The target is a transposase family protein from Hyphomicrobiales, possibly a single domain of it. The binding site spans several strands and their neighboring loops, where many arginines surround a few aromatic and hydrophobic side chains.

Target sequence: MVLVARPKSAVSLCPCCGCQTSRLHSHYLRRLADLPWQGRVVEIRLRARRFRCANPQCSRRIFTERLPATVRPKSRRTTRLGESQLAIGFAVGGEPGSRLSRKLAMPVSGDTLLRMIQPAPLPAFVAPAVVGIDDWAWRRGELWLILGDAA

The starting design is a helical minibinder of 69 residues: SIEDRINDLEERLPESEWQRIVDLYYENDEISDKVRKFALEKYGIELPEDADEDVMFMFIGEYLEYLEQ

Predicted complex (target, then binder):
């Protein structure tokens, strides 16, 4: 299942000076794995934004928005998916965790699970609070759901 | 400065090339290490592990330009 989404907020904060801006410069596309919806594997195609910094004293003129509640830096998965997969990996290990994650429509390799577990602090295991998403999860999140270009 | 170089790249780079840089950063597991090596060897700049995404995008852009020479 492919879901097209955009951030809800009209503004962003410059990572260099902290000043708020609404001056849109451009868009770019990111692909993120997310929690399943109705038992189906989800990929989010996020229409992310770049903004112009509004502070004339700032040395940064154009910046990529940050969405820390949705995705960590360099990640190809949402924070909520990563937390659920990590909890599975802690509970049952790499290979069994990979098999379970696939059955839960959250596919991940055993090697990736083991890499996720290695930096995580022990005994900080927490059972996953959410193993799927629904309409309510979207309405509470940072993203508007945009379905299909043909629509 | 690094900030001046970021601003210069943004002014000359078309949106399609920008999308290619973003795709490389997030989807190519080797690009960050190659770019860190390039920055050190070409400019003597040691990029930290927590380098800002915009800094990394800029160095990817310059690395791709270097490869095309």
């Amino acid at each position: 299942m492919v879901l097209v989404a955009r951030p809800k907020s009209a503004v962003s904060l410059c990572p260099c000076c902290g000043c708020q801006t609404s001056r849109l410069h451009s868009h770019y596309l990111r692909r993120l794995a997310d929690l399943p919806w109705q038992g189906r594997v989800v990929e989010i195609r996020l229409r992310a934004r770049r903004f112009r910094c509004a502070n004339p004293q700032c040395s940064r003129r154009i910046f990529t928005e940050r969405l820390p509640a949705t995705v960590r830096p360099k990640s190809r998965r949402t924070t909520r998916l990563g937390e659920s997969q990590l909890a599975i990996g802690f509970a049952v290990g790499g290979e069994p965790g990979s098999r379970l994650s696939r059955k839960l429509a959250m596919p991940v390799s055993g090697d990736t699970l083991l890499r996720m577990i290695q930096p995580a602090p022990l005994p900080a295991f927490v059972a996953p609070a959410v193993v799927g998403i629904d309409d309510w999860a979207w309405r509470r999140g940072e993203l508007w759901l945009i379905l299909g270009d043909a629509a | 400065s690094i900030e001046d170089r970021i601003n210069d790249l943004e002014e000359r780079l078309p949106e399609s090339e920008w999308q290619r840089i973003v795709d490389l950063y997030y989807e190519n597991d080797e690009i960050s290490d190659k770019v860190r090596k390039f920055a050190l060897e070409k400019y003597g700049i040691e990029l930290p592990e927590d380098a800002d995404e915009d800094v990394m995008f800029m160095f990817i852009g310059e690395y791709l330009e270097y490869l095309e020479q």

All structures and binding effects here are computed, and none comes from an experiment. Each candidate makes one or two swaps in the template, meaning the best binder so far, which is replaced only when a candidate outranks it. Swapped residues always belong to the binder.

Candidate 1 is E15H+V22M. In the binder's second helix, E15 grazes target S26 and H27, and V22 rests on target Y28. What do these swaps do?

Prediction: Binding is expected to stay about the same. H15 hydrogen-bonds to the backbone of target H27, and M22 reaches target R50 as well as Y28. Other contacts come and go, including the loss of binder Y26's hydrogen bond to target R30, so gains and losses may cancel.

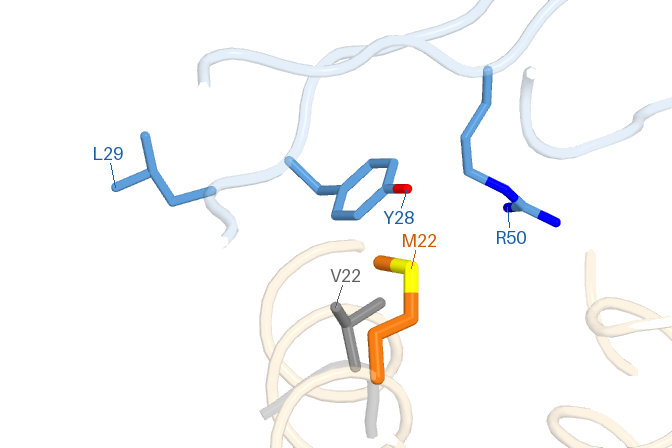
V22M is shown near target Y28, L29 and R50, with the old side chain gray, the new one orange and target residues blue. These views use one predicted model apiece and draw its polar contacts as dashes; the text counts only contacts that most of the models share.

Candidate 2 is S32N. S32, in the third helix, has no lasting contact with the target. How does asparagine compare?

Prediction: The swap is expected to neither help nor hurt. N32 also makes no steady contact, which probably explains the indifference.

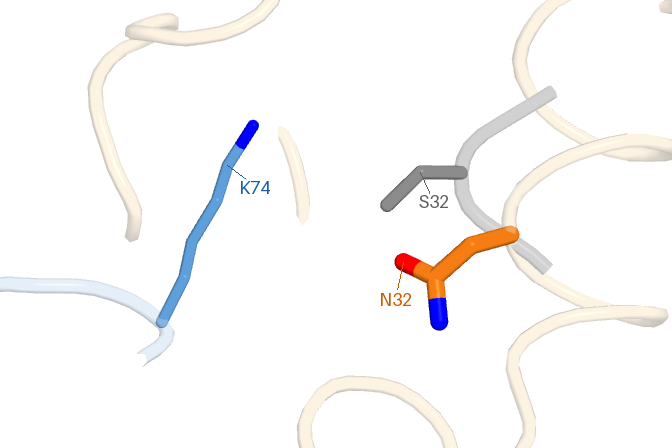
S32N is shown with target K74.

Candidate 3 is Q19M+E27L, both in the second helix. Q19 lies against target L29 and hydrogen-bonds to its backbone, while E27 forms a salt bridge with target R31. What happens when both turn hydrophobic?

Prediction: The pair is expected to hurt. No reliable bound arrangement emerges, so new contacts cannot be read. Neither side chain can reproduce the old polar interaction, a plausible cost, though the two effects cannot be separated.

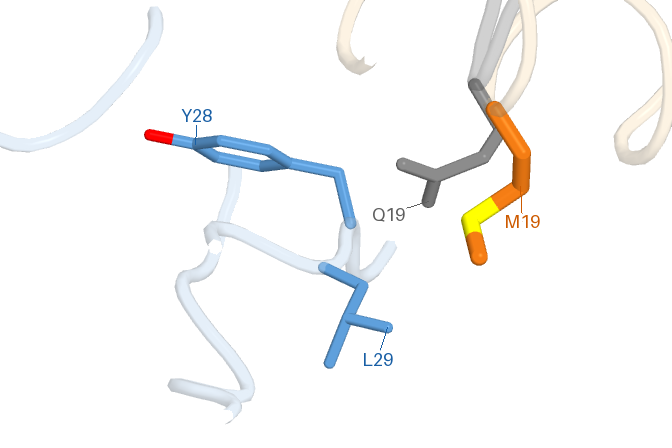
Q19M is shown beside target Y28 and L29.

Candidate 4 is N7S+D54L. N7, in the first helix, touches target R61 and hydrogen-bonds to the backbones of S59 and R61. D54, in the fourth, forms salt bridges with target R60 and R66, sits against F63 and T64, and hydrogen-bonds to T64's side chain and backbone. How does this pair fare?

Prediction: It is expected to hurt greatly, and the binder's placement becomes uncertain. Leucine offers neither aspartate's charge nor its hydrogen bonds, a likely cause, although the shorter serine may contribute.

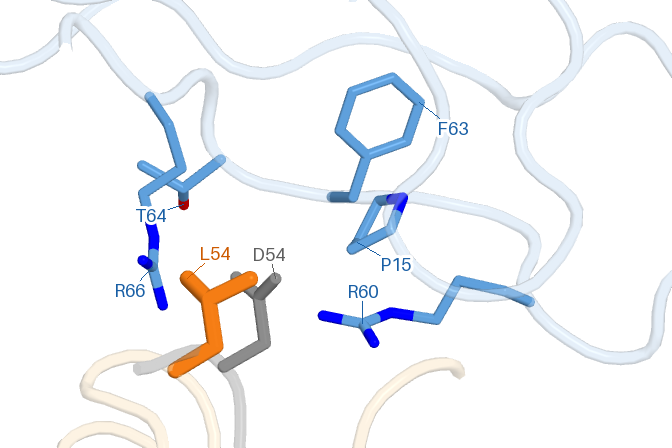
D54L is shown among target R60, F63, T64 and R66.

Candidate 5 is E11Y+V22L. E11, in the first helix, pairs with the charge of target R61, and V22 contacts target Y28. What follows from enlarging both?

Prediction: Little change in binding is expected. Y11 only brushes target R61, L22 stays on Y28, and binder E27 gains a backbone hydrogen bond with target R76. As with methionine, position 22 seems to tolerate a larger hydrophobic residue.

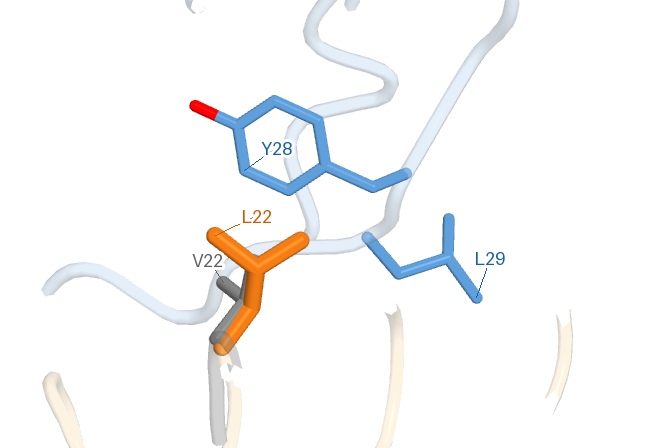
V22L is shown next to target Y28 and L29.

Candidate 6 is Y26R+D54R. Y26, in the second helix, hydrogen-bonds to target R30 and lies against R30 and K74. D54 engages target R60, F63, T64 and R66. How do arginines compare?

Prediction: These swaps are expected to hurt severely, with no trustworthy pose to inspect. Both put positive charge where the target is already positive, so repulsion probably compounds the loss of the old contacts.

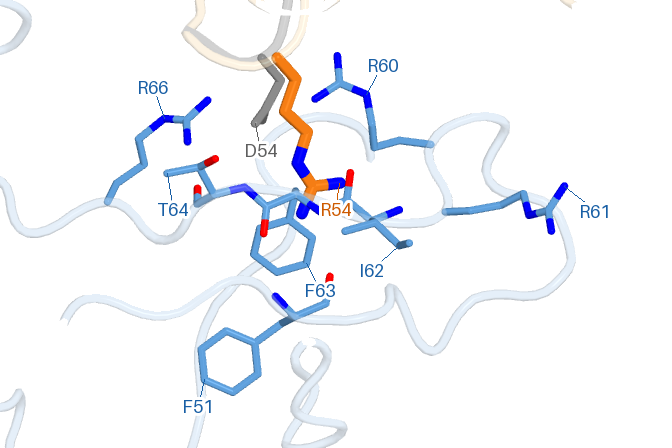
D54R, laid onto the template's pose, is shown with target R60, F63, T64 and R66.

Candidate 7 is V22K+Y25E. Along the second helix, V22 meets target Y28 and Y25 leans on target K74. What is the effect of charging both positions?

Prediction: The change is expected to hurt a great deal, and the modelled complex is unreliable. Glutamate could in principle pair with target K74, but lost nonpolar packing, or a lysine facing a positive site, may matter more.

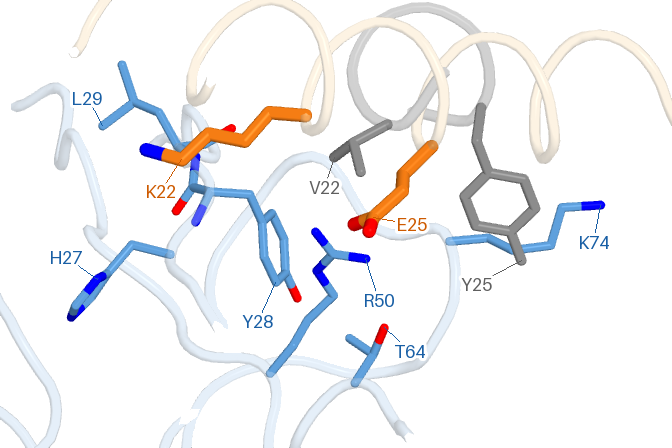
V22K+Y25E is overlaid on the template's pose near target Y28, R50 and K74.

Candidate 8 is W18Q+D54L. W18, in the second helix, rests against target R50, while D54 bonds to target R60, T64 and R66. How does this combination rank?

Prediction: It is expected to hurt, and it yields no dependable pose. Losing D54's polar network is again a suspect, but removing the aromatic ring at position 18 could also count.

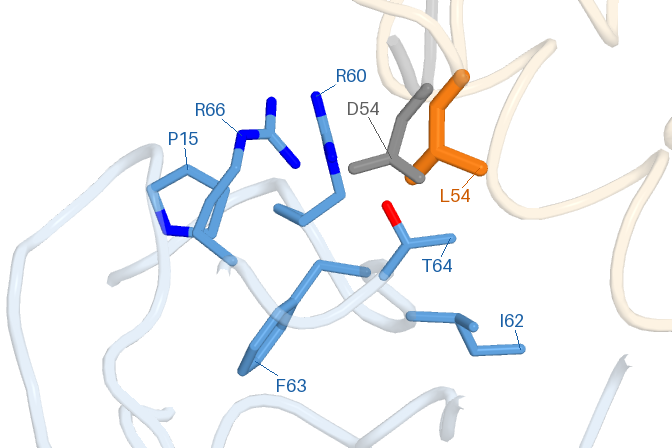
D54L is shown with target R60, I62, F63, T64 and R66.

Candidate 9 is N7E+E10H, both in the first helix. N7 bonds to the target backbone at S59 and R61, and E10 forms a salt bridge with target R50 while touching I62. What comes of moving the negative charge one helical turn?

Prediction: Together the swaps are expected to help, and this candidate becomes the template. E7 forms salt bridges with target R52 and R61 and touches I62, while H10 nestles against target H25, R50 and I62. Binder E11 loses its bridge to target R61. The new arrangement of charge and packing may fit better, though neither swap is tested alone.

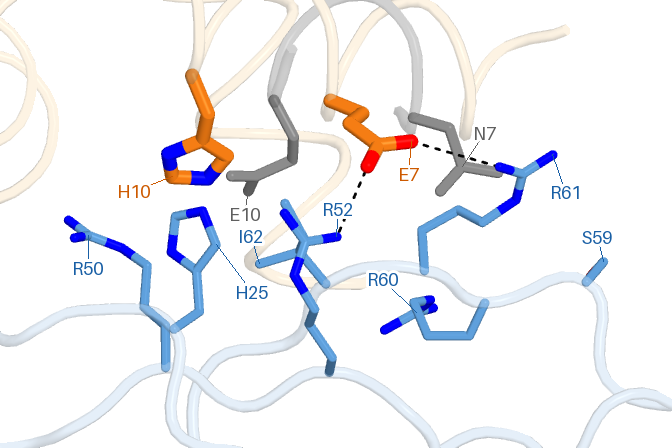
N7E+E10H is shown with target H25, R50, R52, R61 and I62.

Candidate 10 is E15F. In the new template, E15 forms a salt bridge with target R50. What does a phenyl ring do here?

Prediction: The swap is expected to hurt. F15 settles against target H27 and Y28, and binder D54 gains a bridge to target R50, but binder F57 leaves target T64. The added packing apparently does not repay what is lost.

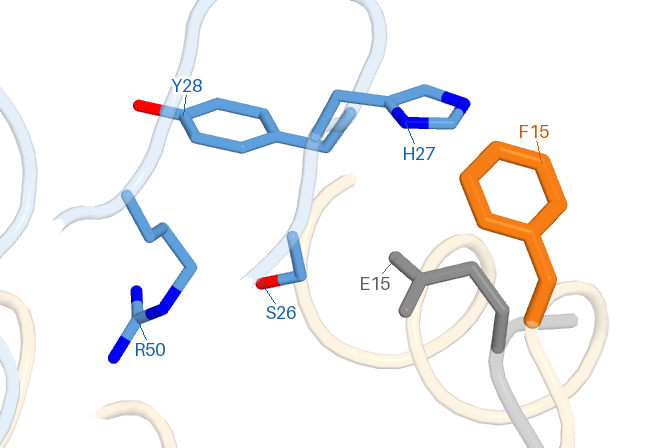
E15F is shown near target S26, H27, Y28 and R50.

Candidate 11 is H10W. H10 sits against target H25, R50 and I62. How does a larger ring fare?

Prediction: Tryptophan is expected to hurt sharply, leaving the binding geometry unresolved. Since both glutamate and histidine are accommodated here, it may simply be too bulky.

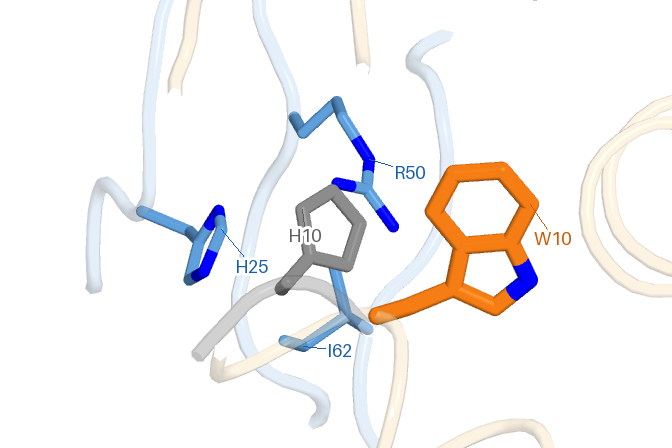
H10W is shown among target H25, R50 and I62.

Candidate 12 is Q19I+E53F. Q19 touches target L29 and bonds to its backbone, and E53, in the fourth helix, now bonds to the backbone of target K74. What do nonpolar replacements do?

Prediction: They are expected to hurt substantially, and no convincing complex results. Neither side chain can hydrogen-bond to the target backbone, a possible explanation that does not say which swap matters more.

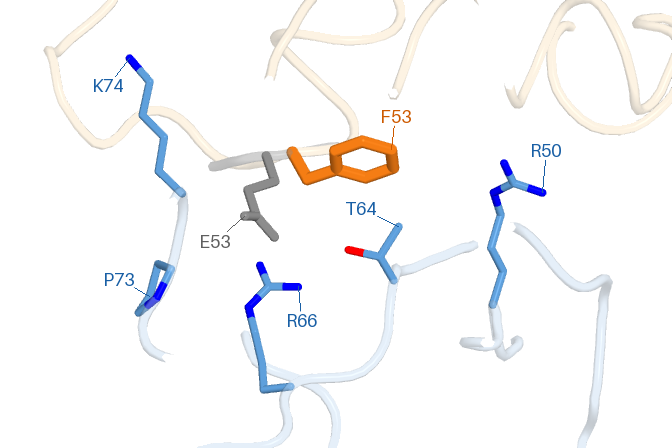
E53F, placed on the template's pose, is shown with target T64, R66, P73 and K74.

Candidate 13 is W18F. In this template, W18 makes only glancing contact with target R50. What happens with a smaller aromatic residue?

Prediction: This single swap is expected to help greatly, and it joins the template. F18 packs against target Y28, R50 and T64. The compact ring probably seats among these residues more readily than tryptophan does.

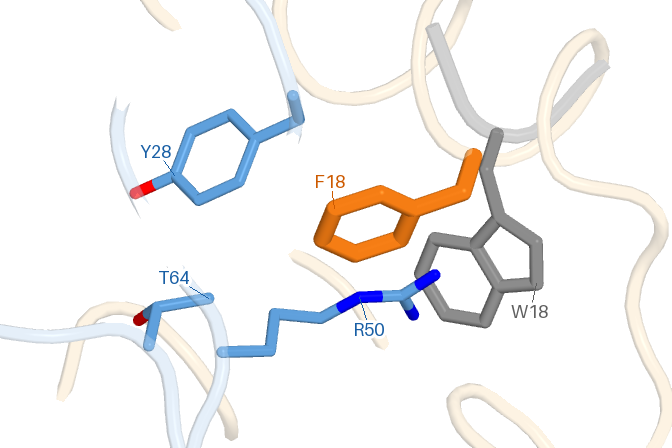
W18F is shown with target Y28, R50 and T64.

Candidate 14 is L13I. L13 lies in the loop between the first two helices and has no persistent target contact. What does its isomer change?

Prediction: Essentially no effect on binding is expected. I13 likewise forms no stable contact, as seems reasonable for a conservative swap outside the interface.

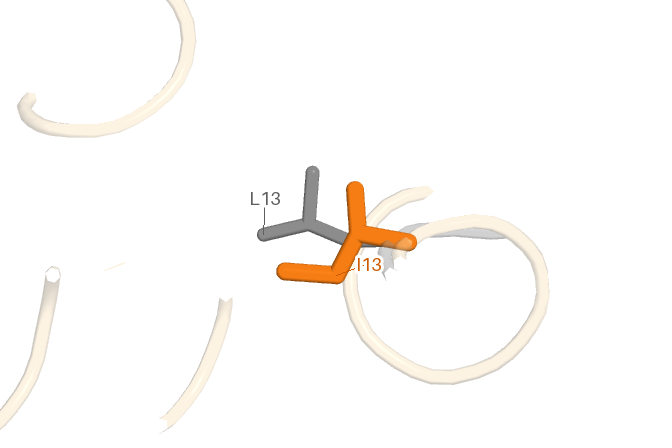
L13I is shown with no target residue close enough to draw.

Candidate 15 is Y25D+D54Q. Y25 lies against target K74, and D54 retains its contacts with target R60, F63, T64 and R66. What if one position gains an acid as the other loses one?

Prediction: The exchange is expected to hurt badly, and the binder cannot be placed with confidence. Glutamine is polar but longer than aspartate and uncharged, so charge and reach may both matter at position 54. Losing the Y25 ring could also be responsible.

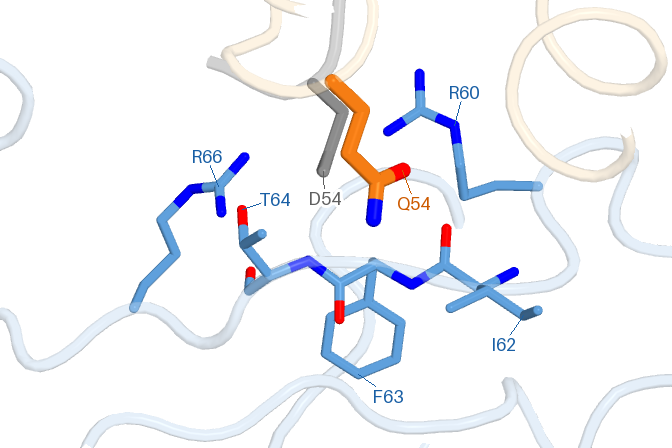
D54Q is superimposed on the template's pose beside target R60, F63, T64 and R66.

Candidate 16 is E11Y+F57T. E11 now forms a salt bridge with target R52 and touches I62, while F57, in the fourth helix, rests on target T64. How does adding one ring and removing another turn out?

Prediction: The pair is expected to help, and both swaps are kept. Y11 makes a backbone hydrogen bond with target H25 and packs against H25, R52, R61 and I62, whereas T57 has no steady contact. Binder D8, E53 and D54 gain contacts with target R61, T64 and R60, respectively, while binder H10, E49 and E53 lose theirs with target R50, K74 and P73. E11Y brings no gain in candidate 5, so its changed surroundings may matter, or F57T may contribute.

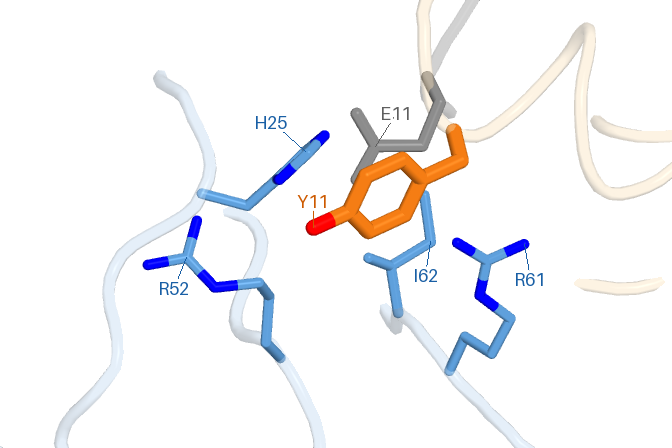
E11Y is shown with target H25, R52, R61 and I62.

Candidate 16 is the best design overall. It carries N7E+E10H+E11Y+W18F+F57T, a set expected to help greatly relative to the start, and its interface is modelled with confidence.

Final sequence: SIEDRIEDLHYRLPESEFQRIVDLYYENDEISDKVRKFALEKYGIELPEDADEDVMTMFIGEYLEYLEQ

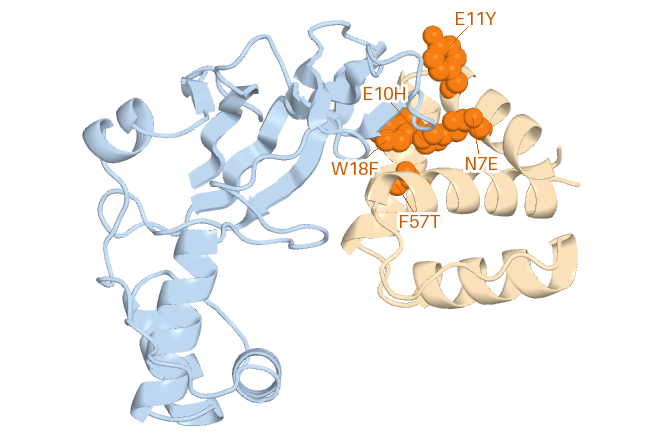
The whole final complex is shown with the target pale blue, the binder pale orange and the side chains that differ from the start as orange spheres.

The predictions favor a binder that meets this positive surface with acids and well-sized rings. Binder D52 and D54 pair with target R60 and R66, binder D8 with target R61, and binder E27 and D29 with target R76. Aspartate looks especially suited to position 54, where it also hydrogen-bonds to target T64: every candidate replacing it ranks lower, although each carries a second swap.

The clearest single preference is phenylalanine at binder position 18, against target Y28, R50 and T64. In the first helix, the favored combination is E7, H10 and Y11, gathered around target R61 and I62. Binder E15 and Q19 supply polar groups for the target backbone at H27 and L29, binder E53 bonds to target T64, and binder Y25 and Y26 lay their rings against target K74. Position 22 appears to accept valine, leucine or methionine against target Y28, while conservative swaps at 13 and 32 make little difference.

The predictions argue against tryptophan at binder position 10 and phenylalanine at 15. With the caution due to paired swaps, they also disfavor positive charge at 22, 26 or 54, acids at 25, and hydrophobic replacements for the polar side chains at 19, 27, 53 and 54.